A phenylalanine on a loop, flanked by prolines and a valine, was the landmark of this site. It belonged to our target, a hypervirulence-associated TUDOR domain-containing protein from Fusarium.

Target sequence: MSSDEATNNFVFSNDEDRPHVDRADTIPPFFVGDKVKVLLSDGSTEGPYLVASVIPPDRCTLCHPGNHKKAKDGAVIEMAVLEAA

Starting nanobody: QVQLQESGGGLVQAGSSLRLACAATGSVSNIAIFGWYRQAPGKQRGMVAIINSGGSAEYADSVKGRFTISRDNAKNTVYLQMNSLKPEDTATYYCHALVYDEDDEYYWFYNYWGQGTQVTVSS

Predicted structure:
Amino acid sequence: MSSDEATNNFVFSNDEDRPHVDRADTIPPFFVGDKVKVLLSDGSTEGPYLVASVIPPDRCTLCHPGNHKKAKDGAVIEMAVLEAA
Amino acid sequence: QVQLQESGGGLVQAGSSLRLACAATGSVSNIAIFGWYRQAPGKQRGMVAIINSGGSAEYADSVKGRFTISRDNAKNTVYLQMNSLKPEDTATYYCHALVYDEDDEYYWFYNYWGQGTQVTVSS
């Protein structure tokens, strides 16, 4: 059942400008709240989405930015098909 | 409700190390991100380090190579190992947790903050 109303007060405190870290030799990590696009097989992109949850080491789920509705019906997405938006 | 309980702050000389810990209690399923933030007098609160549930971390440039964030998911606890401390690291350090829940259609996100622990680094 759905959680309570406090919920869409959202995510990254009052700091929209989270620092990004250049991490050599690591899997490119996405964090919850990162804005991403999905790279499609035809070379186009779909999005933007937010990373909604992370499933280690390299998978995640996505939601829509404005309302946090599950994207792709909650499908688990390989981070390898994502790029920063 | 989630409560964050910080420990490990103190007064140390430059070059010393400290380890901060923050334990989450209460309704603590699904902590997506733990973080450490700091605020010196007259400054805005700034990110020091964050870590997701899979162990991937980001750091502010000013602490890279000196600080290490880690988390123990079984204990719902986040740590900050602070090495080679400098006077510029003097601040109140705040624990942050991003907790989420989900229903059939939506994700719901909640931010929780600790009360802060003082770190003072003297030269």
């Amino acid at each position: 059942m759905s959680s309570d109303e406090a919920t869409n007060n959202f995510v990254f405190s009052n700091d929209e400008d989270r620092p990004h870290v250049d991490r050599a030799d690591t899997i490119p990590p996405f964090f919850v709240g990162d804005k991403v696009k999905v790279l499609l097989s035809d070379g186009s992109t779909e999005g933007p989405y937010l990373v909604a949850s992370v499933i280690p080491p390299d998978r995640c789920t996505l939601c829509h930015p404005g309302n946090h509705k599950k994207a792709k019906d909650g499908a688990v997405i390989e981070m390898a098909v994502l790029e920063a938006a | 409700q989630v409560q964050l309980q910080e420990s490990g702050g103190g007064l140390v000389q430059a070059g010393s190390s400290l380890r901060l810990a923050c334990a989450a209690t209460g309704s603590v399923s699904n902590i997506a991100i733990f973080g450490w933030y700091r605020q010196a007098p007259g400054k805005q609160r700034g990110m020091v380090a964050i870590i997701n549930s899979g162990g991937s971390a980001e750091y502010a440039d000013s602490v890279k190579g000196r600080f290490t964030i880690s988390r123990d998911n079984a204990k719902n606890t986040v740590y900050l190992q602070m090495n080679s401390l400098k006077p510029e690291d003097t601040a109140t350090y705040y624990c942050h947790a991003l907790v989420y829940d989900e229903d059939d259609e939506y994700y719901w996100f909640y931010n929780y903050w600790g009360q802060g622990t003082q770190v003072t680094v003297s030269s």

Every structure and every effect on binding here came from a prediction model, and none was measured. Nanobody residues are numbered sequentially along the chain.

That phenylalanine was the target's F31, and in the starting model the binder's CDR1 and CDR2 gathered around it. CDR3 reached across the target's V32 and the strands bearing A52 and C63 to a second loop, N67 through K70. Each candidate was built from the best design so far, which we'll call the parent.

## Candidate 1: N52L

We began in CDR2, where the binder's N52 rested against the target's F31. When N52L was applied, predicted binding went down, and the parent stayed. The model could not place this candidate reliably, so there were no new contacts to read. Leucine might seem a natural partner for an aromatic ring, but asparagine's flat, polar amide may have fitted this spot better.

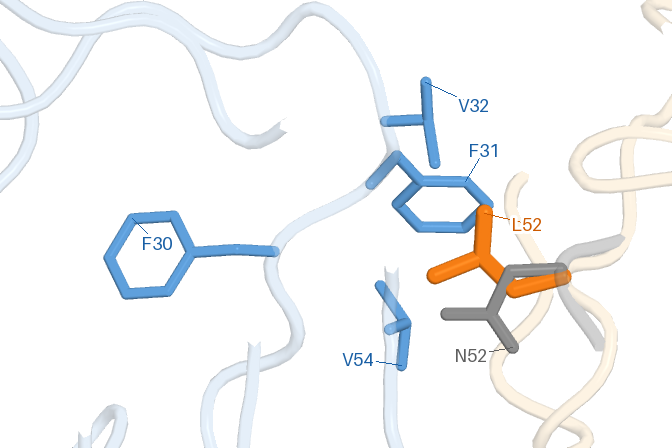
N52L laid onto the parent's pose near target F30, F31 and V32, with the old side chain gray, the new one orange and the target's residues blue. These views use one predicted model apiece and draw its polar contacts as dashes; a bond that most other predictions lack is treated as absent in the text.

## Candidate 2: D104G

The binder's D104, in CDR3, only grazed the target's K70. Once D104G was introduced, the modelled interaction weakened, and we kept the parent. Again no trustworthy pose emerged. Glycine removed a negative charge near a lysine and probably made the loop more flexible, and either could have mattered.

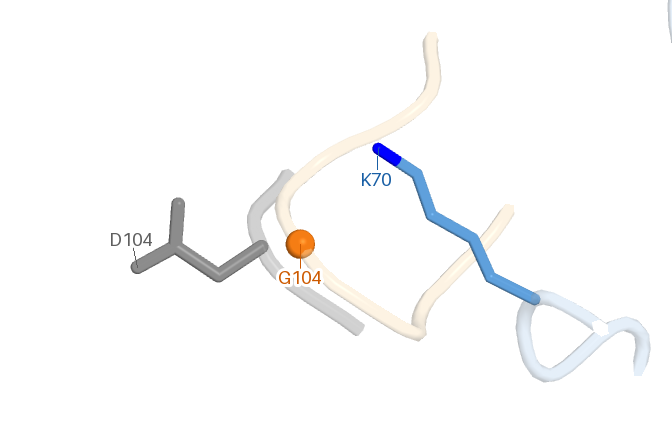
D104G laid onto the parent's pose beside target K70.

## Candidate 3: Y100L

Also in CDR3, Y100 lay against S53 on a target strand. Y100L yielded a binder predicted to grip more firmly than its parent, and it became the new parent. Leucine kept the contact with S53 while the binder shifted its seat. Perhaps a smaller aliphatic side chain let the loop settle more comfortably against the strand.

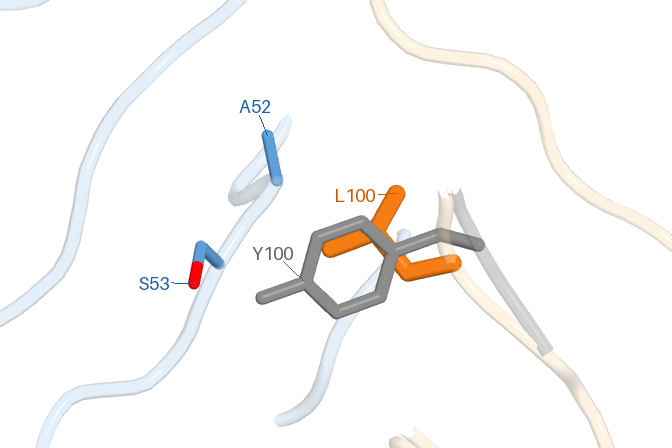
Y100L with target A52 and S53.

## Candidate 4: S56N and W108Y

In this parent, S56 of CDR2 brushed the target's P29 and F31, while W108 of CDR3 had no lasting contact. When S56N and W108Y were applied together, predicted binding rose sharply, and both were carried forward. The pose moved, yet N56 merely skimmed F31 and Y108 found no steady partner. The contacts did not explain the gain, and neither mutation could claim it alone.

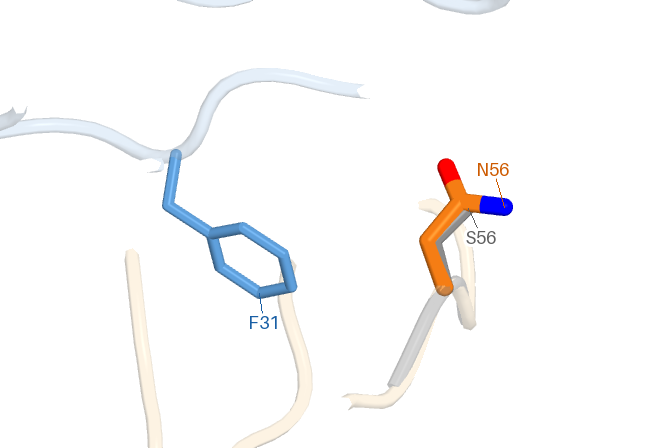
S56N beside target F31, with the old binder laid onto the new pose.

## Candidate 5: N56S and E58R

Next, N56S restored serine at that light contact with F31, and E58R replaced a CDR2 glutamate that touched the target's F31 and R18, forming a salt bridge with the latter. Once both were introduced, the modelled interaction strengthened, giving us a new parent.

In a shifted pose, R58 lay against F31, hydrogen-bonded to the backbone of P29 and formed a salt bridge with the target's D34. The binder's S56 settled onto F31 and its L100 onto the target's A52, while its I33 let go of V32. Arginine's long stem and charged tip plausibly suited a ring with an acid nearby, although the mutation was not tested alone.

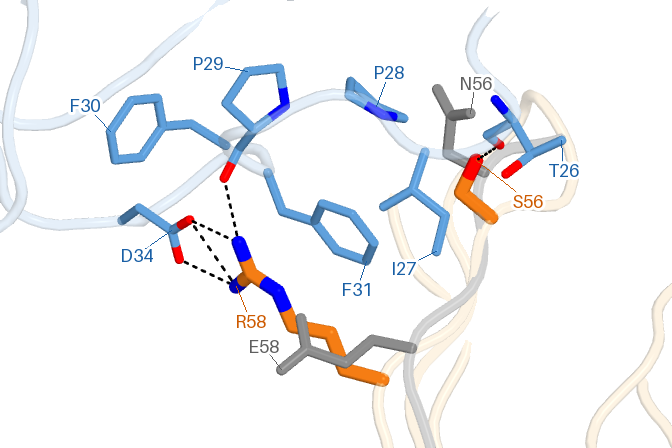
E58R and N56S among target residues including P29, F31 and D34.

## Candidate 6: S53T and S56N

Both mutations fell in CDR2, where the binder's S53 had no stable contact and S56 now leaned on F31. S53T with S56N yielded a binder expected to grip about as firmly as the parent, which we kept. The pose shifted, but T53 stayed clear of the target and N56 still met F31. Serine and asparagine seemed about equally acceptable at position 56, hinting that arginine had driven the previous gain.

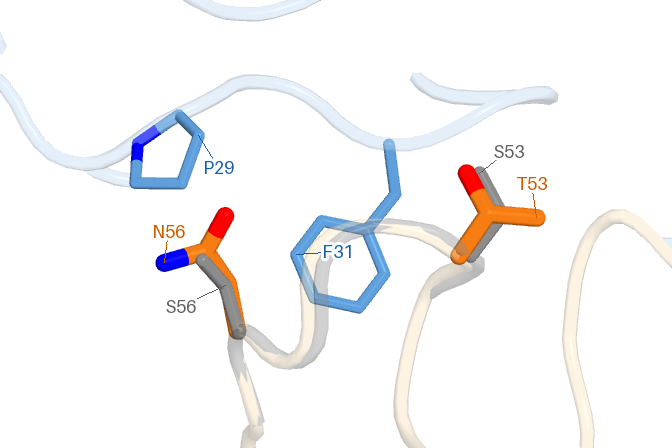
S56N and S53T with target P29 and F31, the old binder laid onto the new pose.

## Candidate 7: V28T and A57T

The binder's V28, in CDR1, made no regular contact, and A57, in CDR2, just brushed F31. When V28T and A57T were applied, predicted binding stayed roughly flat, and neither was retained. Each threonine did much as its predecessor had, though the pose moved and the binder's I33 regained the target's V32. Both positions were probably too peripheral for an added hydroxyl to matter.

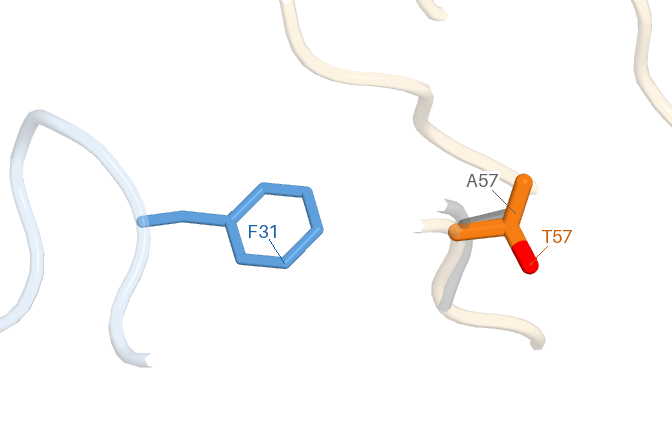
A57T near target F31, with the old binder laid onto the new pose.

## Candidate 8: D104G and Y106D

Back in CDR3, D104 skimmed K70, and Y106 lay against the target's N67 and K69. Once D104G and Y106D were introduced, the modelled interaction weakened greatly, so the parent stood.

D106 formed a salt bridge with K69 but lost the tyrosine's packing, and G104 still only grazed K70. The binder's D103 lost its backbone hydrogen bond to K70, although I33 picked up V32. An exposed charge pair may have been a poor substitute for a broad ring, but D104G had already hurt alone in an earlier parent.

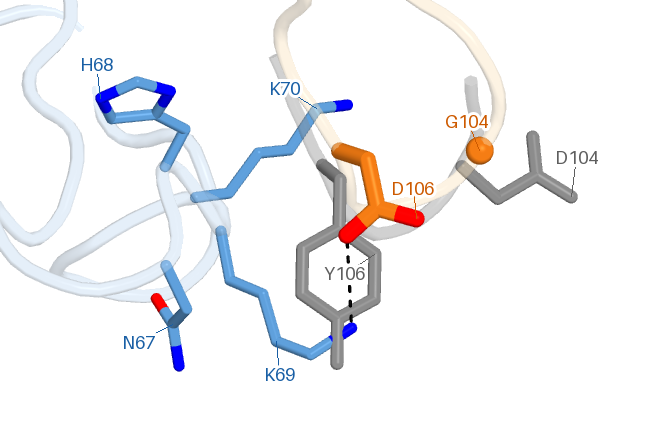
Y106D and D104G beside target N67, H68, K69 and K70.

## Candidate 9: S53T

Here the binder's S53, which had no steady partner in the target, was changed by itself. S53T yielded a predicted grip much like the parent's and was set aside. Threonine remained out of contact, which likely explained the indifference. Elsewhere, the binder's Y110 reached the target's A6 and T7 without evident benefit.

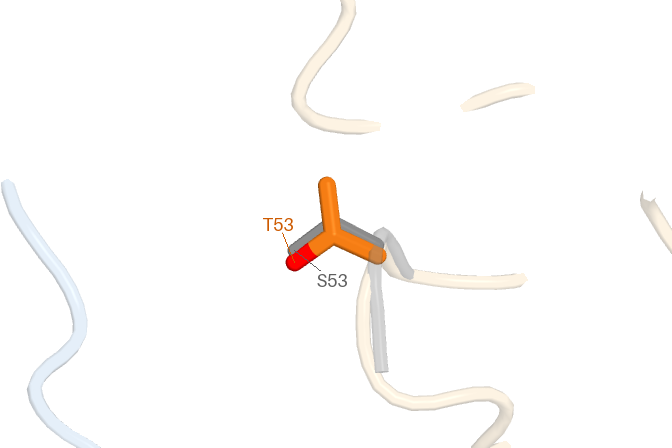
S53T, with the old binder laid onto the new pose and no target residue close enough to draw.

## Candidate 10: R58N and Y106D

This pair involved both ends of the interface: R58 engaged the target's P29, F31 and D34, and Y106 covered N67 and K69. When R58N and Y106D were applied, predicted binding fell steeply, and the parent remained. No dependable pose was found. Asparagine lacked arginine's reach and charge, and aspartate lacked tyrosine's ring, so either could have contributed.

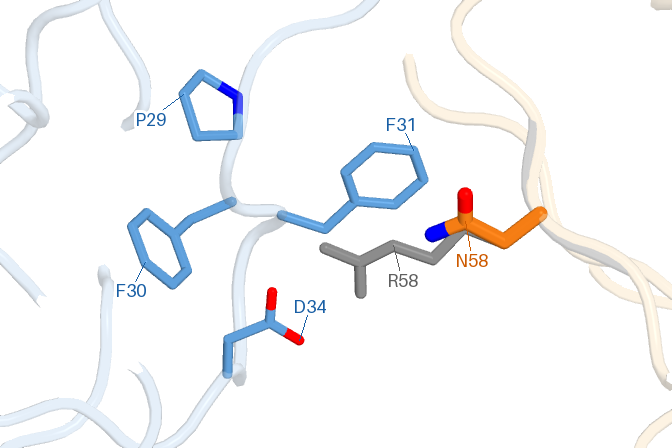
R58N laid onto the parent's pose near target P29, F30, F31 and D34.

## Candidate 11: A32Y

In CDR1, the binder's small A32 sat against the target's V32. Once A32Y was introduced, the modelled interaction weakened, and we kept alanine. Tyrosine still touched V32 but gained no other partner. The ring may have been too bulky for a spot that a methyl group already served.

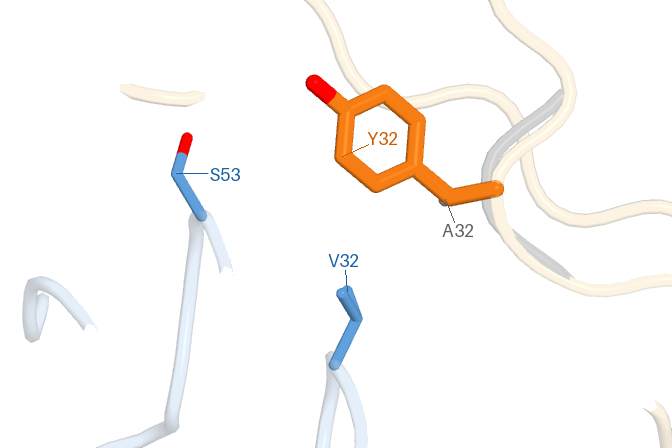
A32Y near target V32 and S53, with the old binder laid onto the new pose.

## Candidate 12: A57T

We returned to the binder's A57, at the fringe of F31. A57T alone yielded a binder predicted to hold about as firmly as the parent, and it was not adopted. Threonine made the same glancing contact, the pose shifted, and I33 again found the target's V32. This position seemed to have room for a small branched side chain but little use for one.

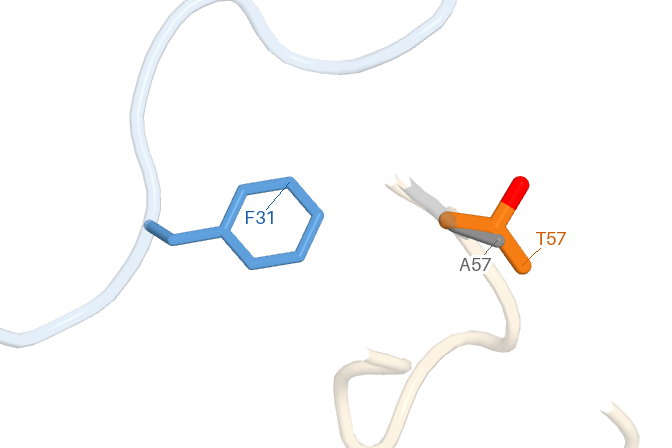
A57T beside target F31, with the old binder laid onto the new pose.

## Candidate 13: A57V and Y106D

This time A57, at the edge of F31, was changed along with Y106, the ring against N67 and K69. When A57V and Y106D were applied, predicted binding dropped a long way, leaving the parent in place.

In a shifted pose, V57 hardly met F31, while D106 packed and formed a salt bridge with K69 but missed N67. The binder's L100 left the target's A52, and I33 gained V32. Since the similarly shaped threonine was tolerated at 57, suspicion fell on Y106D, now common to three large losses.

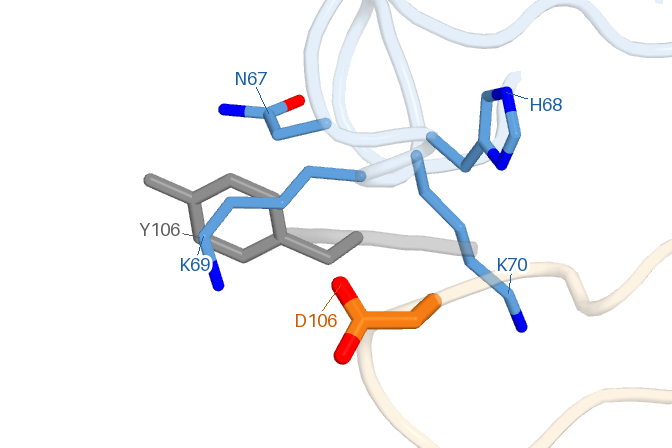
Y106D with target N67, H68, K69 and K70.

## Candidate 14: L100I and Y107E

In CDR3, L100 rested on the target's A52. Y107 nestled against A52, C63 and K70, hydrogen-bonded to T61, and paired its backbone with that of H68. Once L100I and Y107E were introduced, the modelled interaction became far weaker, and both were discarded. The model offered no reliable pose. Losing so well-connected a ring was the likelier cause, though isoleucine's different branching could also have counted.

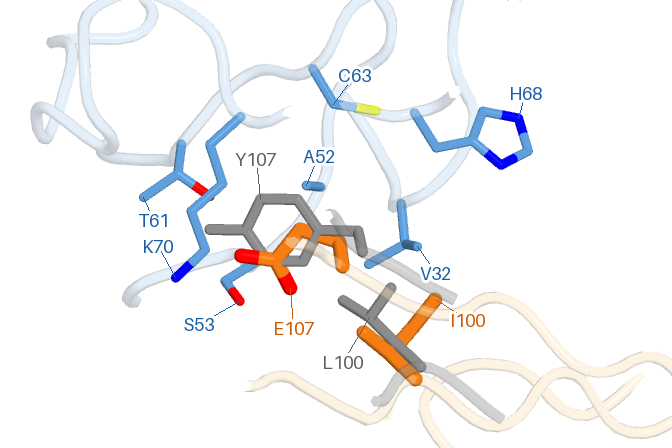
Y107E and L100I laid onto the parent's pose near target A52, T61, C63, H68 and K70.

## Candidate 15: I50M and Y107K

The binder's I50, in CDR2, pressed on F31, while Y107 spanned the target's strands and the loop carrying K70. I50M with Y107K yielded a binder expected to grip far less firmly, so the parent stayed. Its placement was too uncertain to interpret. With both charges faring badly at 107, the site appeared to favor the aromatic ring, although each charge had come with a second mutation.

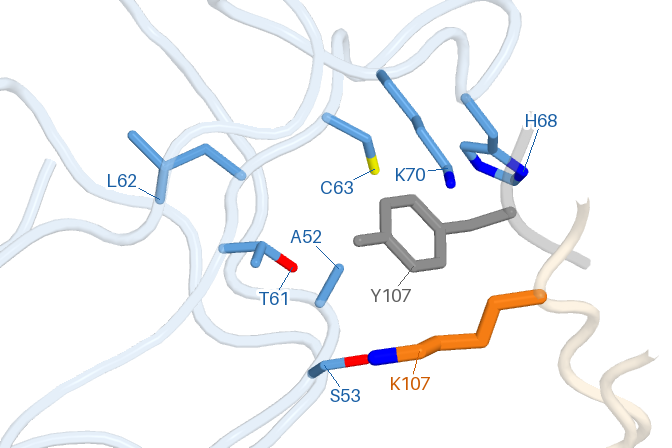
Y107K laid onto the parent's pose near target A52, T61, C63, H68 and K70.

## Candidate 16: S56V

The binder's S56 lay against F31 in CDR2. When S56V was applied, predicted binding stayed about level, and serine was retained. Valine touched both P29 and F31, and the binder's I33 recovered V32. Those extra contacts brought no clear gain, suggesting a tolerant rim position that accepted serine, asparagine or valine.

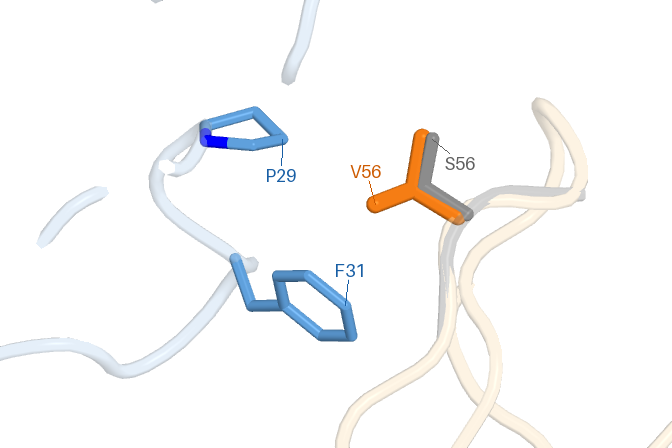
S56V with target P29 and F31, the old binder laid onto the new pose.

## Candidate 17: N52Y and E102Y

The binder's N52 met F31, and E102, in CDR3, lay against the target's K70 and formed a salt bridge with it. Once N52Y and E102Y were introduced, the modelled interaction weakened markedly, and neither was kept.

Y102 only brushed K70, with no salt bridge. Y52 still met F31, but the pose moved: the binder's I33 and I50 both left that ring, and R58 lost its hydrogen bond to P29. Tyrosine at 52 may have displaced its neighbors, though the lost charge at 102 could share the blame.

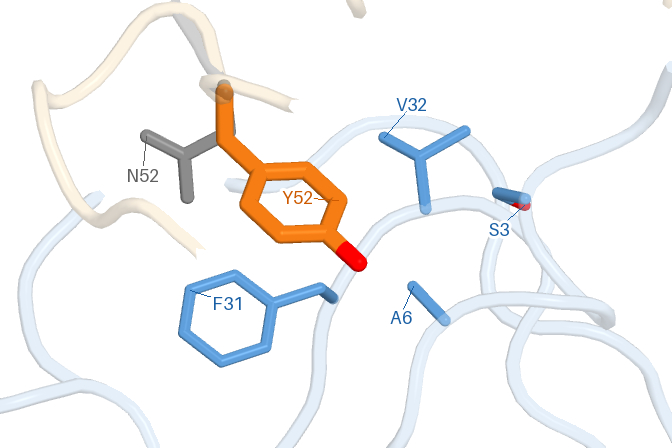
N52Y near target F31 and V32, with the old binder laid onto the new pose.

## What the target asked for

The best design was candidate 5, which differed from the start by E58R, Y100L and W108Y. It was predicted to bind far better than the starting nanobody, with a confidently modelled interface.

Its sequence: QVQLQESGGGLVQAGSSLRLACAATGSVSNIAIFGWYRQAPGKQRGMVAIINSGGSARYADSVKGRFTISRDNAKNTVYLQMNSLKPEDTATYYCHALVLDEDDEYYYFYNYWGQGTQVTVSS

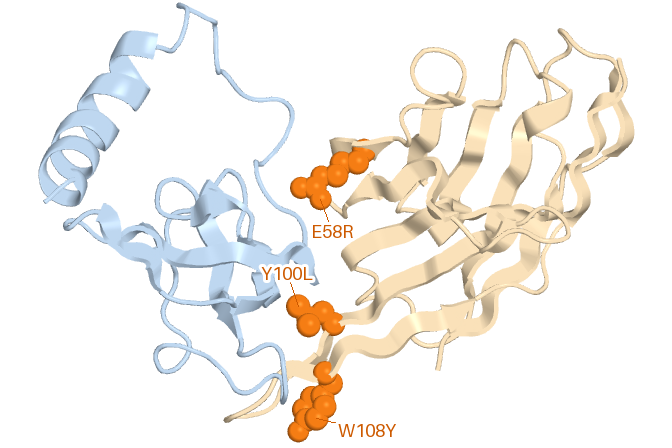
The whole final complex, with the target pale blue, the binder pale orange and the side chains that differ from the start as orange spheres.

The predictions favored surrounding the target's F31 with the binder's I33, I50, N52 and R58, the arginine also reaching D34 and the backbone of P29. Against the target's V32 they favored a small residue at binder position 32, alongside the hydrophobic L98 and F109. Leucine did better than tyrosine at 100. Y108 belonged to the largest gain, but its role remained unexplained.

At the other end, the favored designs kept the aromatic Y106 against N67 and K69, and Y107 among the target's A52, T61, C63 and K70. They also kept an acidic CDR3 stretch, with E102 paired to K70 and D103 and E105 making backbone hydrogen bonds there.

Modest changes at binder positions 28, 53, 56 and 57 generally made little predicted difference. The models argued against larger hydrophobic residues at 32 or 52, against glycine at 104, and, on the evidence of paired mutations, against trading either tyrosine at 106 or 107 for a charge, even where that offered a new salt bridge.